Substitutions in a nanobody directed at a DinB-like domain-containing protein

The starting design is a 126-residue nanobody modelled against a largely helical site on a DinB-like domain-containing protein from the Bacteroidota/Chlorobiota group. All structures and binding changes described here are computational predictions, not observations.

Target sequence: MTTDINLNRLLYLCETIPMLFAELRETELSDKPAPNKWSKKEILGHLIDSAACNHQRFVRAQFEHLPTIIYDQNNWNSVSHYQSMDSKRLLAFWIAYNLHLVELMQLMAPENLEKRCVTGGEEEHTIAWLFNDYVSHLEYHLRQILKY

Starting design: EVQLVESGGGVVQPGGSLRLSCAASGFPVSEDDMYWYRQAAGIERELIASIGHNGAILYVDSVKGRFTISRDNSENTMYLQMNSLRAEDTGLYYCAKWYFYDDVSRPGDDGRELVWGQGTLVTVSS

Here is the predicted structure of the unmutated complex.
Amino acid sequence: MTTDINLNRLLYLCETIPMLFAELRETELSDKPAPNKWSKKEILGHLIDSAACNHQRFVRAQFEHLPTIIYDQNNWNSVSHYQSMDSKRLLAFWIAYNLHLVELMQLMAPENLEKRCVTGGEEEHTIAWLFNDYVSHLEYHLRQILKY
Amino acid sequence: EVQLVESGGGVVQPGGSLRLSCAASGFPVSEDDMYWYRQAAGIERELIASIGHNGAILYVDSVKGRFTISRDNSENTMYLQMNSLRAEDTGLYYCAKWYFYDDVSRPGDDGRELVWGQGTLVTVSS
């Protein structure tokens, strides 16, 4: 299984999303469309949380045997207070973290892409599968923030 | 309703060519990111080529220079031209796109679904 297409896609997004994001106003970013829906800023926070969880998966699966790595995304979002954080700082962190993940994946030994961890639903997935899913999930949420 | 129908598979000799088609309905191919996947026996489906709504085209190294992805907006169809076919290209070929649900019950719920066709079989053998 290869990661080449999604790796290049993630790099493209890191290069293009900042310009589009800069056109959104803080009031727009903080607007909650319903009490039980995340604001755009909270969705960006969720993408940071997703990066953190998947960073653990990409690293630990290379040297632990079948580590179980899951997180409670709604509780993580709730206690992280993304609504009160500076949106420019959040975006800068999201970009830097994803560029770090790109470099990690570029340098990873090809045989380690087959190493596995356990995720939600008790399913085993390879690092390659998890990275490809990470980018797809990231884009699902990015489309909720802005048109690109 | 989004539907994808692959066609154009068959049996070819090494070095031969095939052109796969992905007929789309329920959305315009020009407005979406679309993908080709390949599945060899006993292996998970692998993403091998993509064409973005912005026209960006990406390939995995194993098919670069041999495969060409394109689309015809008037026919609402995506294509994969496969040249210089090798035995390791044998497999079931799928086109795919993401469908994104707007109405999920919780904010963190996964509102995405990868929509596939039924696949078209390519066999490269002497």

Residues are numbered sequentially along each chain, not by an antibody scheme. Binder framework residues Leu47, Leu58 and Val60 gather around target Ile5. In CDR1, Asp33 forms salt bridges with target Arg9 and Arg143, while His53 and Asn54 of CDR2 hydrogen-bond to the target's Tyr148 backbone and Tyr12, respectively. CDR3 lays Trp98, Phe100 and Arg112 along the target helix bearing Ser136 and Tyr140, and sets Pro107 against the target loop from Asn36 to Trp38. Each mutant is made from, and compared with, the best design so far, termed the working design.

(1) With glutamate in place of Val104, predicted binding deteriorates. The backbone of this CDR3 valine hydrogen-bonds to target Lys37. The mutant cannot be placed reliably on the target, so its contacts offer no explanation, and the working design stands.

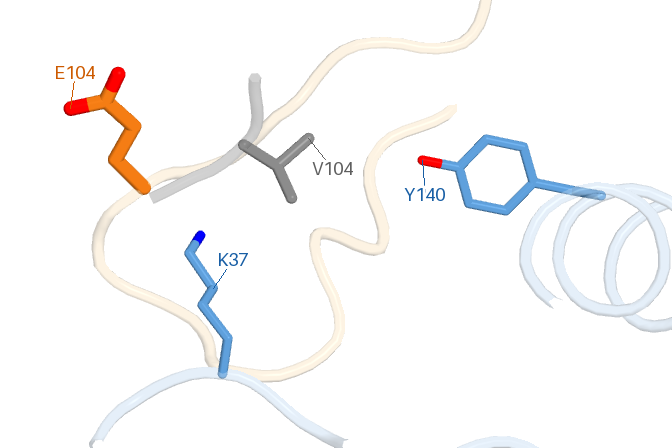
Glutamate in place of Val104, with the old side chain gray, the new one orange and target residues Lys37 and Tyr140 blue. Here and below, any dashes link polar atoms that lie close in one sampled model; the text follows the consensus of the predictions, so the two can differ.

(2) Introducing glutamine in place of Phe100 greatly decreases the computed affinity. The CDR3 phenylalanine rests against target Tyr140 and Arg143, whereas the mutant has no well-defined pose. A flexible, polar amide is probably a poor replacement for a ring beside these flat side-chain groups. Phenylalanine stays.

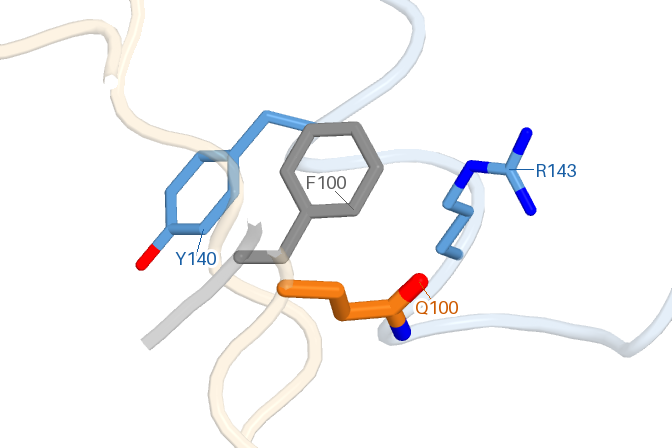
Glutamine in place of Phe100, overlaid on the earlier pose, with target Tyr140 and Arg143.

(3) Tyrosine in place of Gly108 is expected to leave the nanobody less able to bind. This CDR3 glycine makes a backbone hydrogen bond to target Gln73, and the mutant's placement is uncertain. A bulky ring may crowd the site or restrict the loop's shape. Glycine is retained.

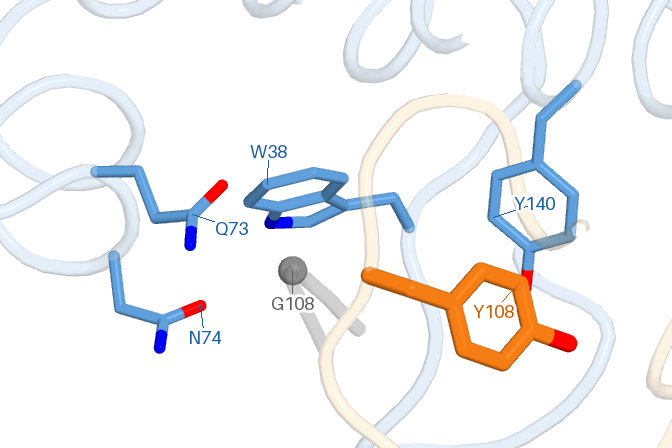
Tyrosine in place of Gly108, overlaid on the earlier pose, with target Trp38, Gln73, Asn74 and Tyr140.

(4) For aspartate in place of Ser105, the prediction is essentially unchanged binding. The CDR3 serine only grazes target Asn36, and aspartate finds no lasting partner, so little seems to be lost or gained. The substitution is not kept.

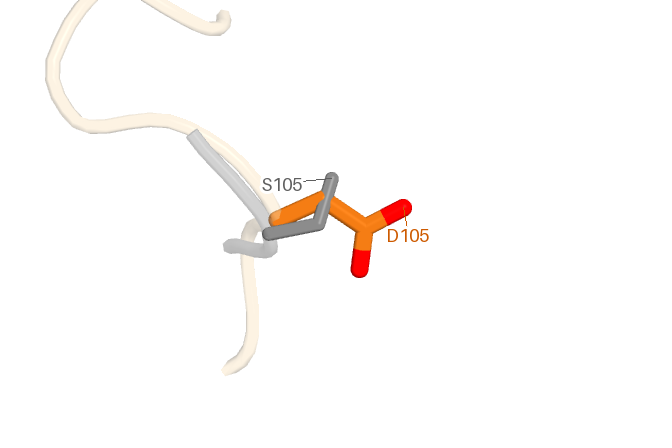
Aspartate in place of Ser105, with no target residue near enough to show.

(5) With tyrosine in place of Asp102, modelled binding weakens. This CDR3 aspartate has only marginal contact with target Lys37, and the mutant yields no dependable pose, leaving the loss unexplained. Aspartate remains.

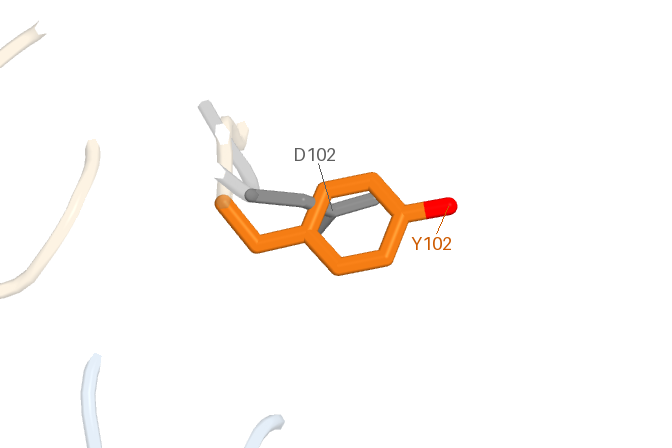
Tyrosine in place of Asp102, overlaid on the earlier pose, with no target residue in range.

(6) Introducing aspartate in place of Asn54 greatly increases the predicted affinity. This CDR2 position trades a hydrogen bond to target Tyr12 for a salt bridge with target Arg9, which binder Asp33 gives up. In the framework, Glu44 gains a salt bridge with target Arg116, and Glu46 replaces Val60 against target Thr2. Adding negative charge beside Arg9 with almost no change in size plausibly underlies the gain. This mutant becomes the working design.

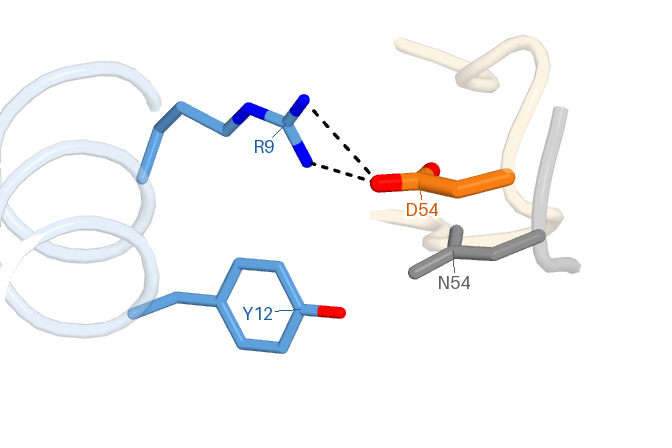
Aspartate in place of Asn54, with target Arg9 and Tyr12.

(7) Asparagine in place of Arg112 is predicted to leave the nanobody far less able to bind. The CDR3 arginine forms a salt bridge with target Asp133, hydrogen-bonds to Ser136 and lies along His137 and Tyr140. No reliable pose emerges for the mutant, whose short, neutral side chain presumably supplies neither the charge nor the reach. Arginine is kept.

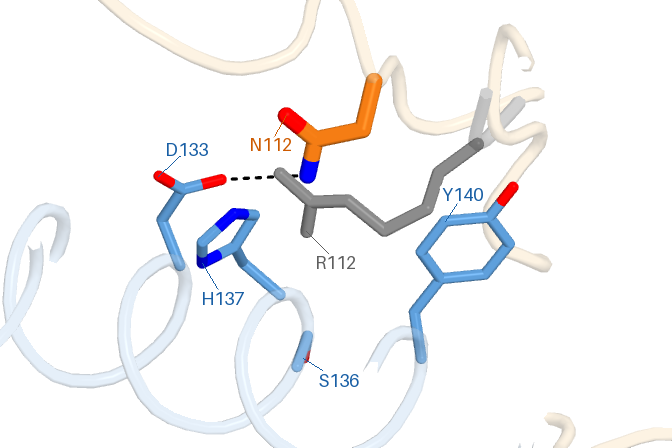
Asparagine in place of Arg112, with target Asp133, Ser136, His137 and Tyr140.

(8) For phenylalanine in place of Gly52, the prediction is much stronger binding. The CDR2 glycine has no persistent contact, whereas the ring settles against target Ile5 and Arg9, probably filling space and burying nonpolar surface. The pose also shifts. Binder Glu31 and Leu47 gain backbone hydrogen bonds to target Arg143 and Thr2, respectively, while losses include the salt bridge from binder Asp33 to target Arg143 and the hydrogen bond from binder His53 to target Tyr148. Phe52 joins Asp54 in the working design.

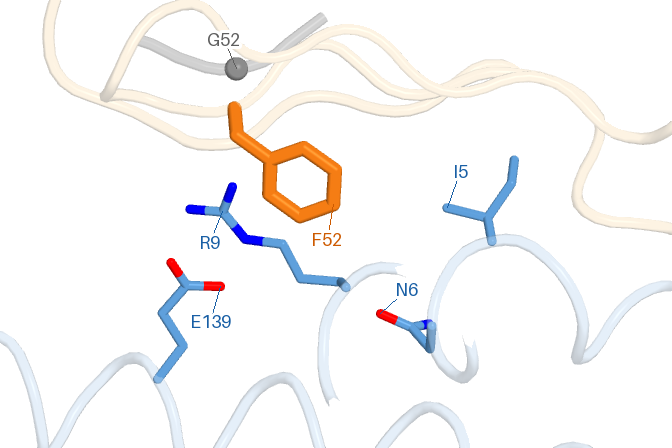
Phenylalanine in place of Gly52, with target Ile5, Asn6, Arg9 and Glu139.

(9) With glutamate in place of Asp32, computed binding stays about the same. Neither acid engages the target steadily from this CDR1 position. Binder Leu58 and Gly108 lose contacts with target Asn8 and Gln73, respectively, at no evident cost. The substitution is set aside.

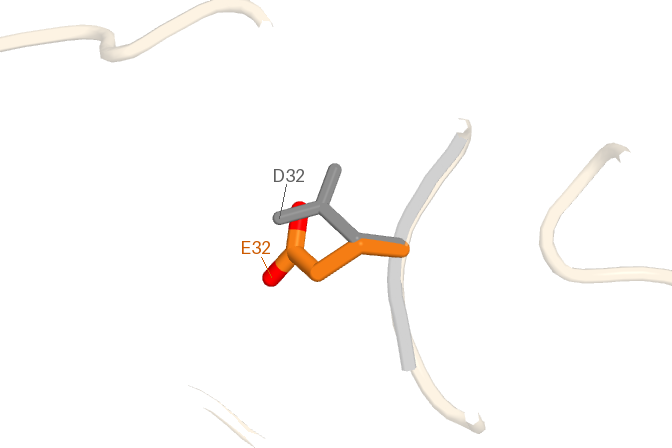
Glutamate in place of Asp32, with no target residue close enough to draw.

(10) Introducing lysine in place of Asp109 leaves the predicted affinity largely unchanged. The CDR3 aspartate has no stable target partner in the working design, and lysine merely brushes target Gln73. Nearby, binder Val104 gains contact with target Tyr140 and His141, and binder Ser105 pairs its backbone with that of target Trp38, without net benefit. Aspartate stays.

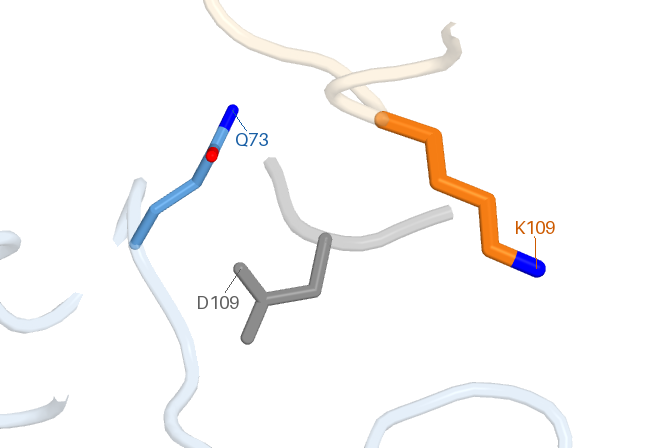
Lysine in place of Asp109, with target Gln73 and the earlier binder overlaid on the new pose.

(11) Glutamine in place of Asp54 is expected to make the nanobody less able to bind. The CDR2 salt bridge with target Arg9 disappears, and glutamine instead leans on target Tyr148 and hydrogen-bonds to its backbone. Several other contacts rearrange, and relief from the like charge of target Glu139 evidently does not compensate. Both neutral amides thus trail aspartate, suggesting that charge matters here. Asp54 is retained.

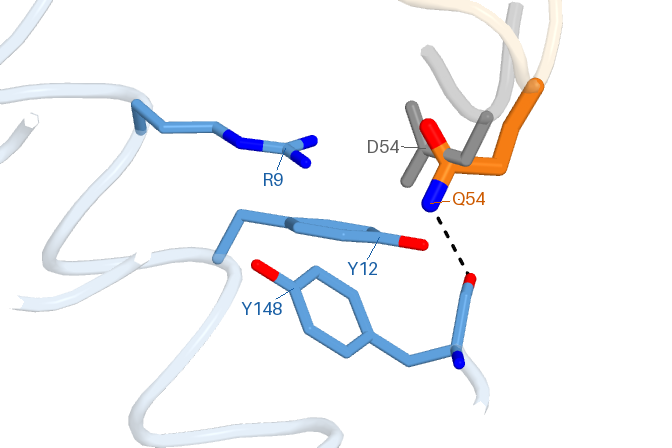
Glutamine in place of Asp54, with target Arg9, Tyr12 and Tyr148.

(12) For glycine in place of Ser105, predicted binding is flat. The CDR3 serine now makes no consistent contact, and glycine only skims target Lys37, so the side chain appears to contribute little. The working design is unchanged.

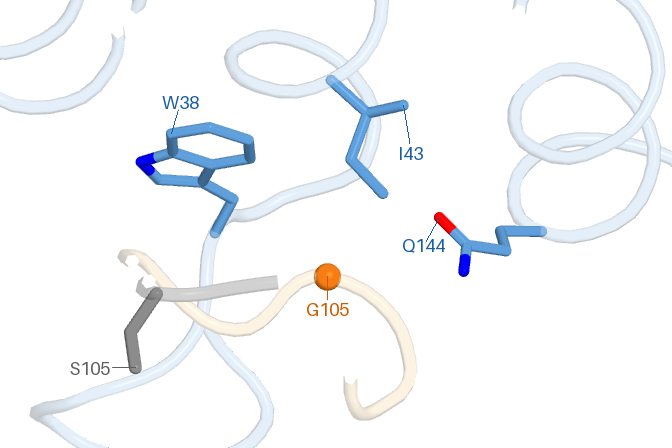
Glycine in place of Ser105, with target Trp38, Ile43 and Gln144 and the earlier binder overlaid on the new pose.

(13) With leucine in place of Val104, modelled binding remains much as before. Valine scarcely reaches target Lys37, whereas leucine lies against target Tyr140 and Gln144 and makes a backbone hydrogen bond to the latter. Why these added CDR3 contacts bring no advantage is unclear. Leucine is not adopted.

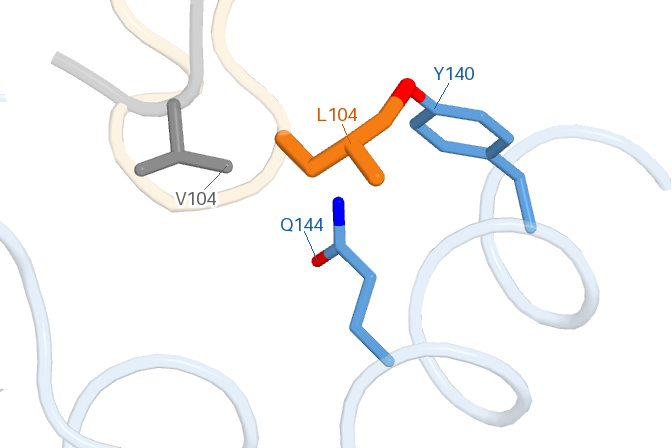
Leucine in place of Val104, with target Tyr140 and Gln144 and the earlier binder overlaid on the new pose.

(14) Introducing alanine in place of Glu31 has little effect on the computed affinity. Both residues hydrogen-bond to target Arg143 through the CDR1 backbone, which probably makes the side chain dispensable. Binder Gly108 loses its bond to target Gln73, and the substitution is not carried forward.

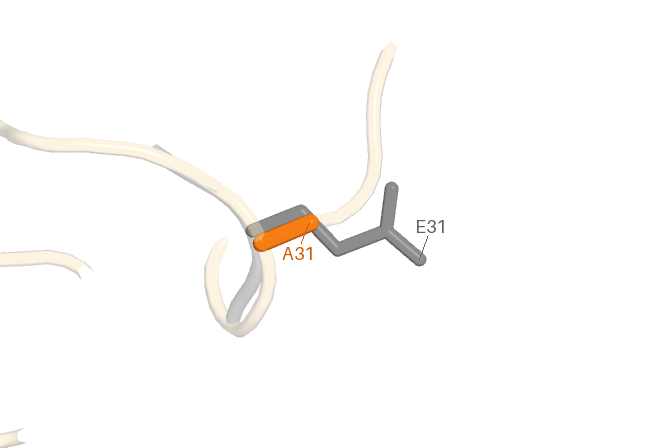
Alanine in place of Glu31, with no target residue drawn.

(15) Threonine in place of Ser105 is predicted to leave the nanobody about as able to bind. Neither residue holds a steady target contact, consistent with the tolerance of this CDR3 position for aspartate and glycine. Serine remains.

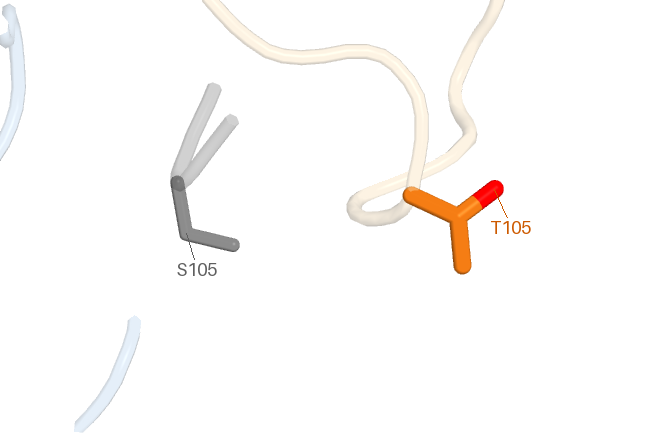
Threonine in place of Ser105, with the earlier binder overlaid on the new pose and no target residue in range.

(16) For glutamate in place of Val104, now alongside Phe52 and Asp54, the prediction is stronger binding. Valine's glancing contact with target Lys37 becomes a backbone hydrogen bond, and binder Asp103 and Arg106 gain similar bonds to that lysine. Binder Pro107 pairs its backbone with that of target Trp38, while binder Gly108 releases target Gln73. Glutamate forms no salt bridge, so the benefit may come from reseating CDR3. The same substitution is unfavorable in mutant 1, so its effect appears to depend on one or both CDR2 changes. Glu104 is kept.

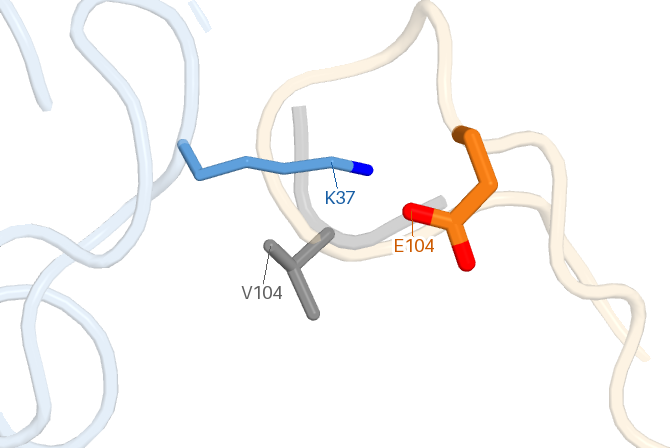
Glutamate in place of Val104, with target Lys37 and the earlier binder overlaid on the new pose.

Mutant 16 is the best design overall. It carries Phe52, Asp54 and Glu104, has a confidently modelled interface and is predicted to bind far better than the starting design.

Final design: EVQLVESGGGVVQPGGSLRLSCAASGFPVSEDDMYWYRQAAGIERELIASIFHDGAILYVDSVKGRFTISRDNSENTMYLQMNSLRAEDTGLYYCAKWYFYDDESRPGDDGRELVWGQGTLVTVSS

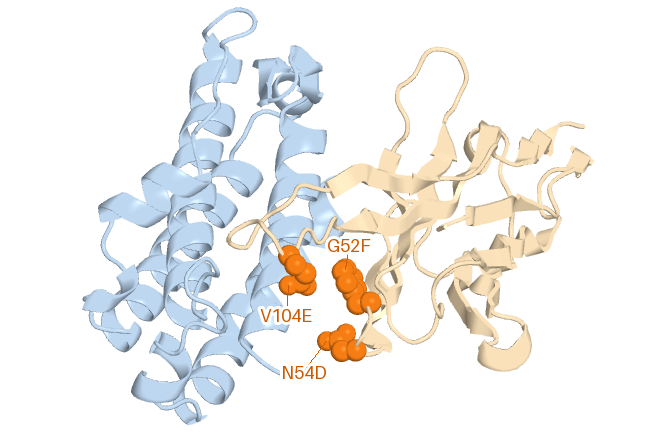
The final complex, with the target pale blue, the binder pale orange and side chains that differ from the start as orange spheres.

Against this target, the predictions favor a binder that surrounds target Ile5 with nonpolar side chains, namely an aromatic ring at position 52 together with Leu47, Leu58 and Val60, and that offers target Arg9 an aspartate at position 54. In CDR3 they favor Phe100 against target His137 and Tyr140, and the long, positive Arg112 paired with target Asp133. Binder Trp98 and Asp109 also contact the target broadly in the final model, although the former is untested and the latter tolerates lysine in an earlier design. Glutamate at 104 is favored with Phe52 and Asp54 present, when the CDR3 backbone engages the target loop around Lys37. The substitutions tried at binder positions 31, 32 and 105 make little difference. The predictions argue against the neutral amides tried at 54, 100 and 112, and against tyrosine at 102 or 108.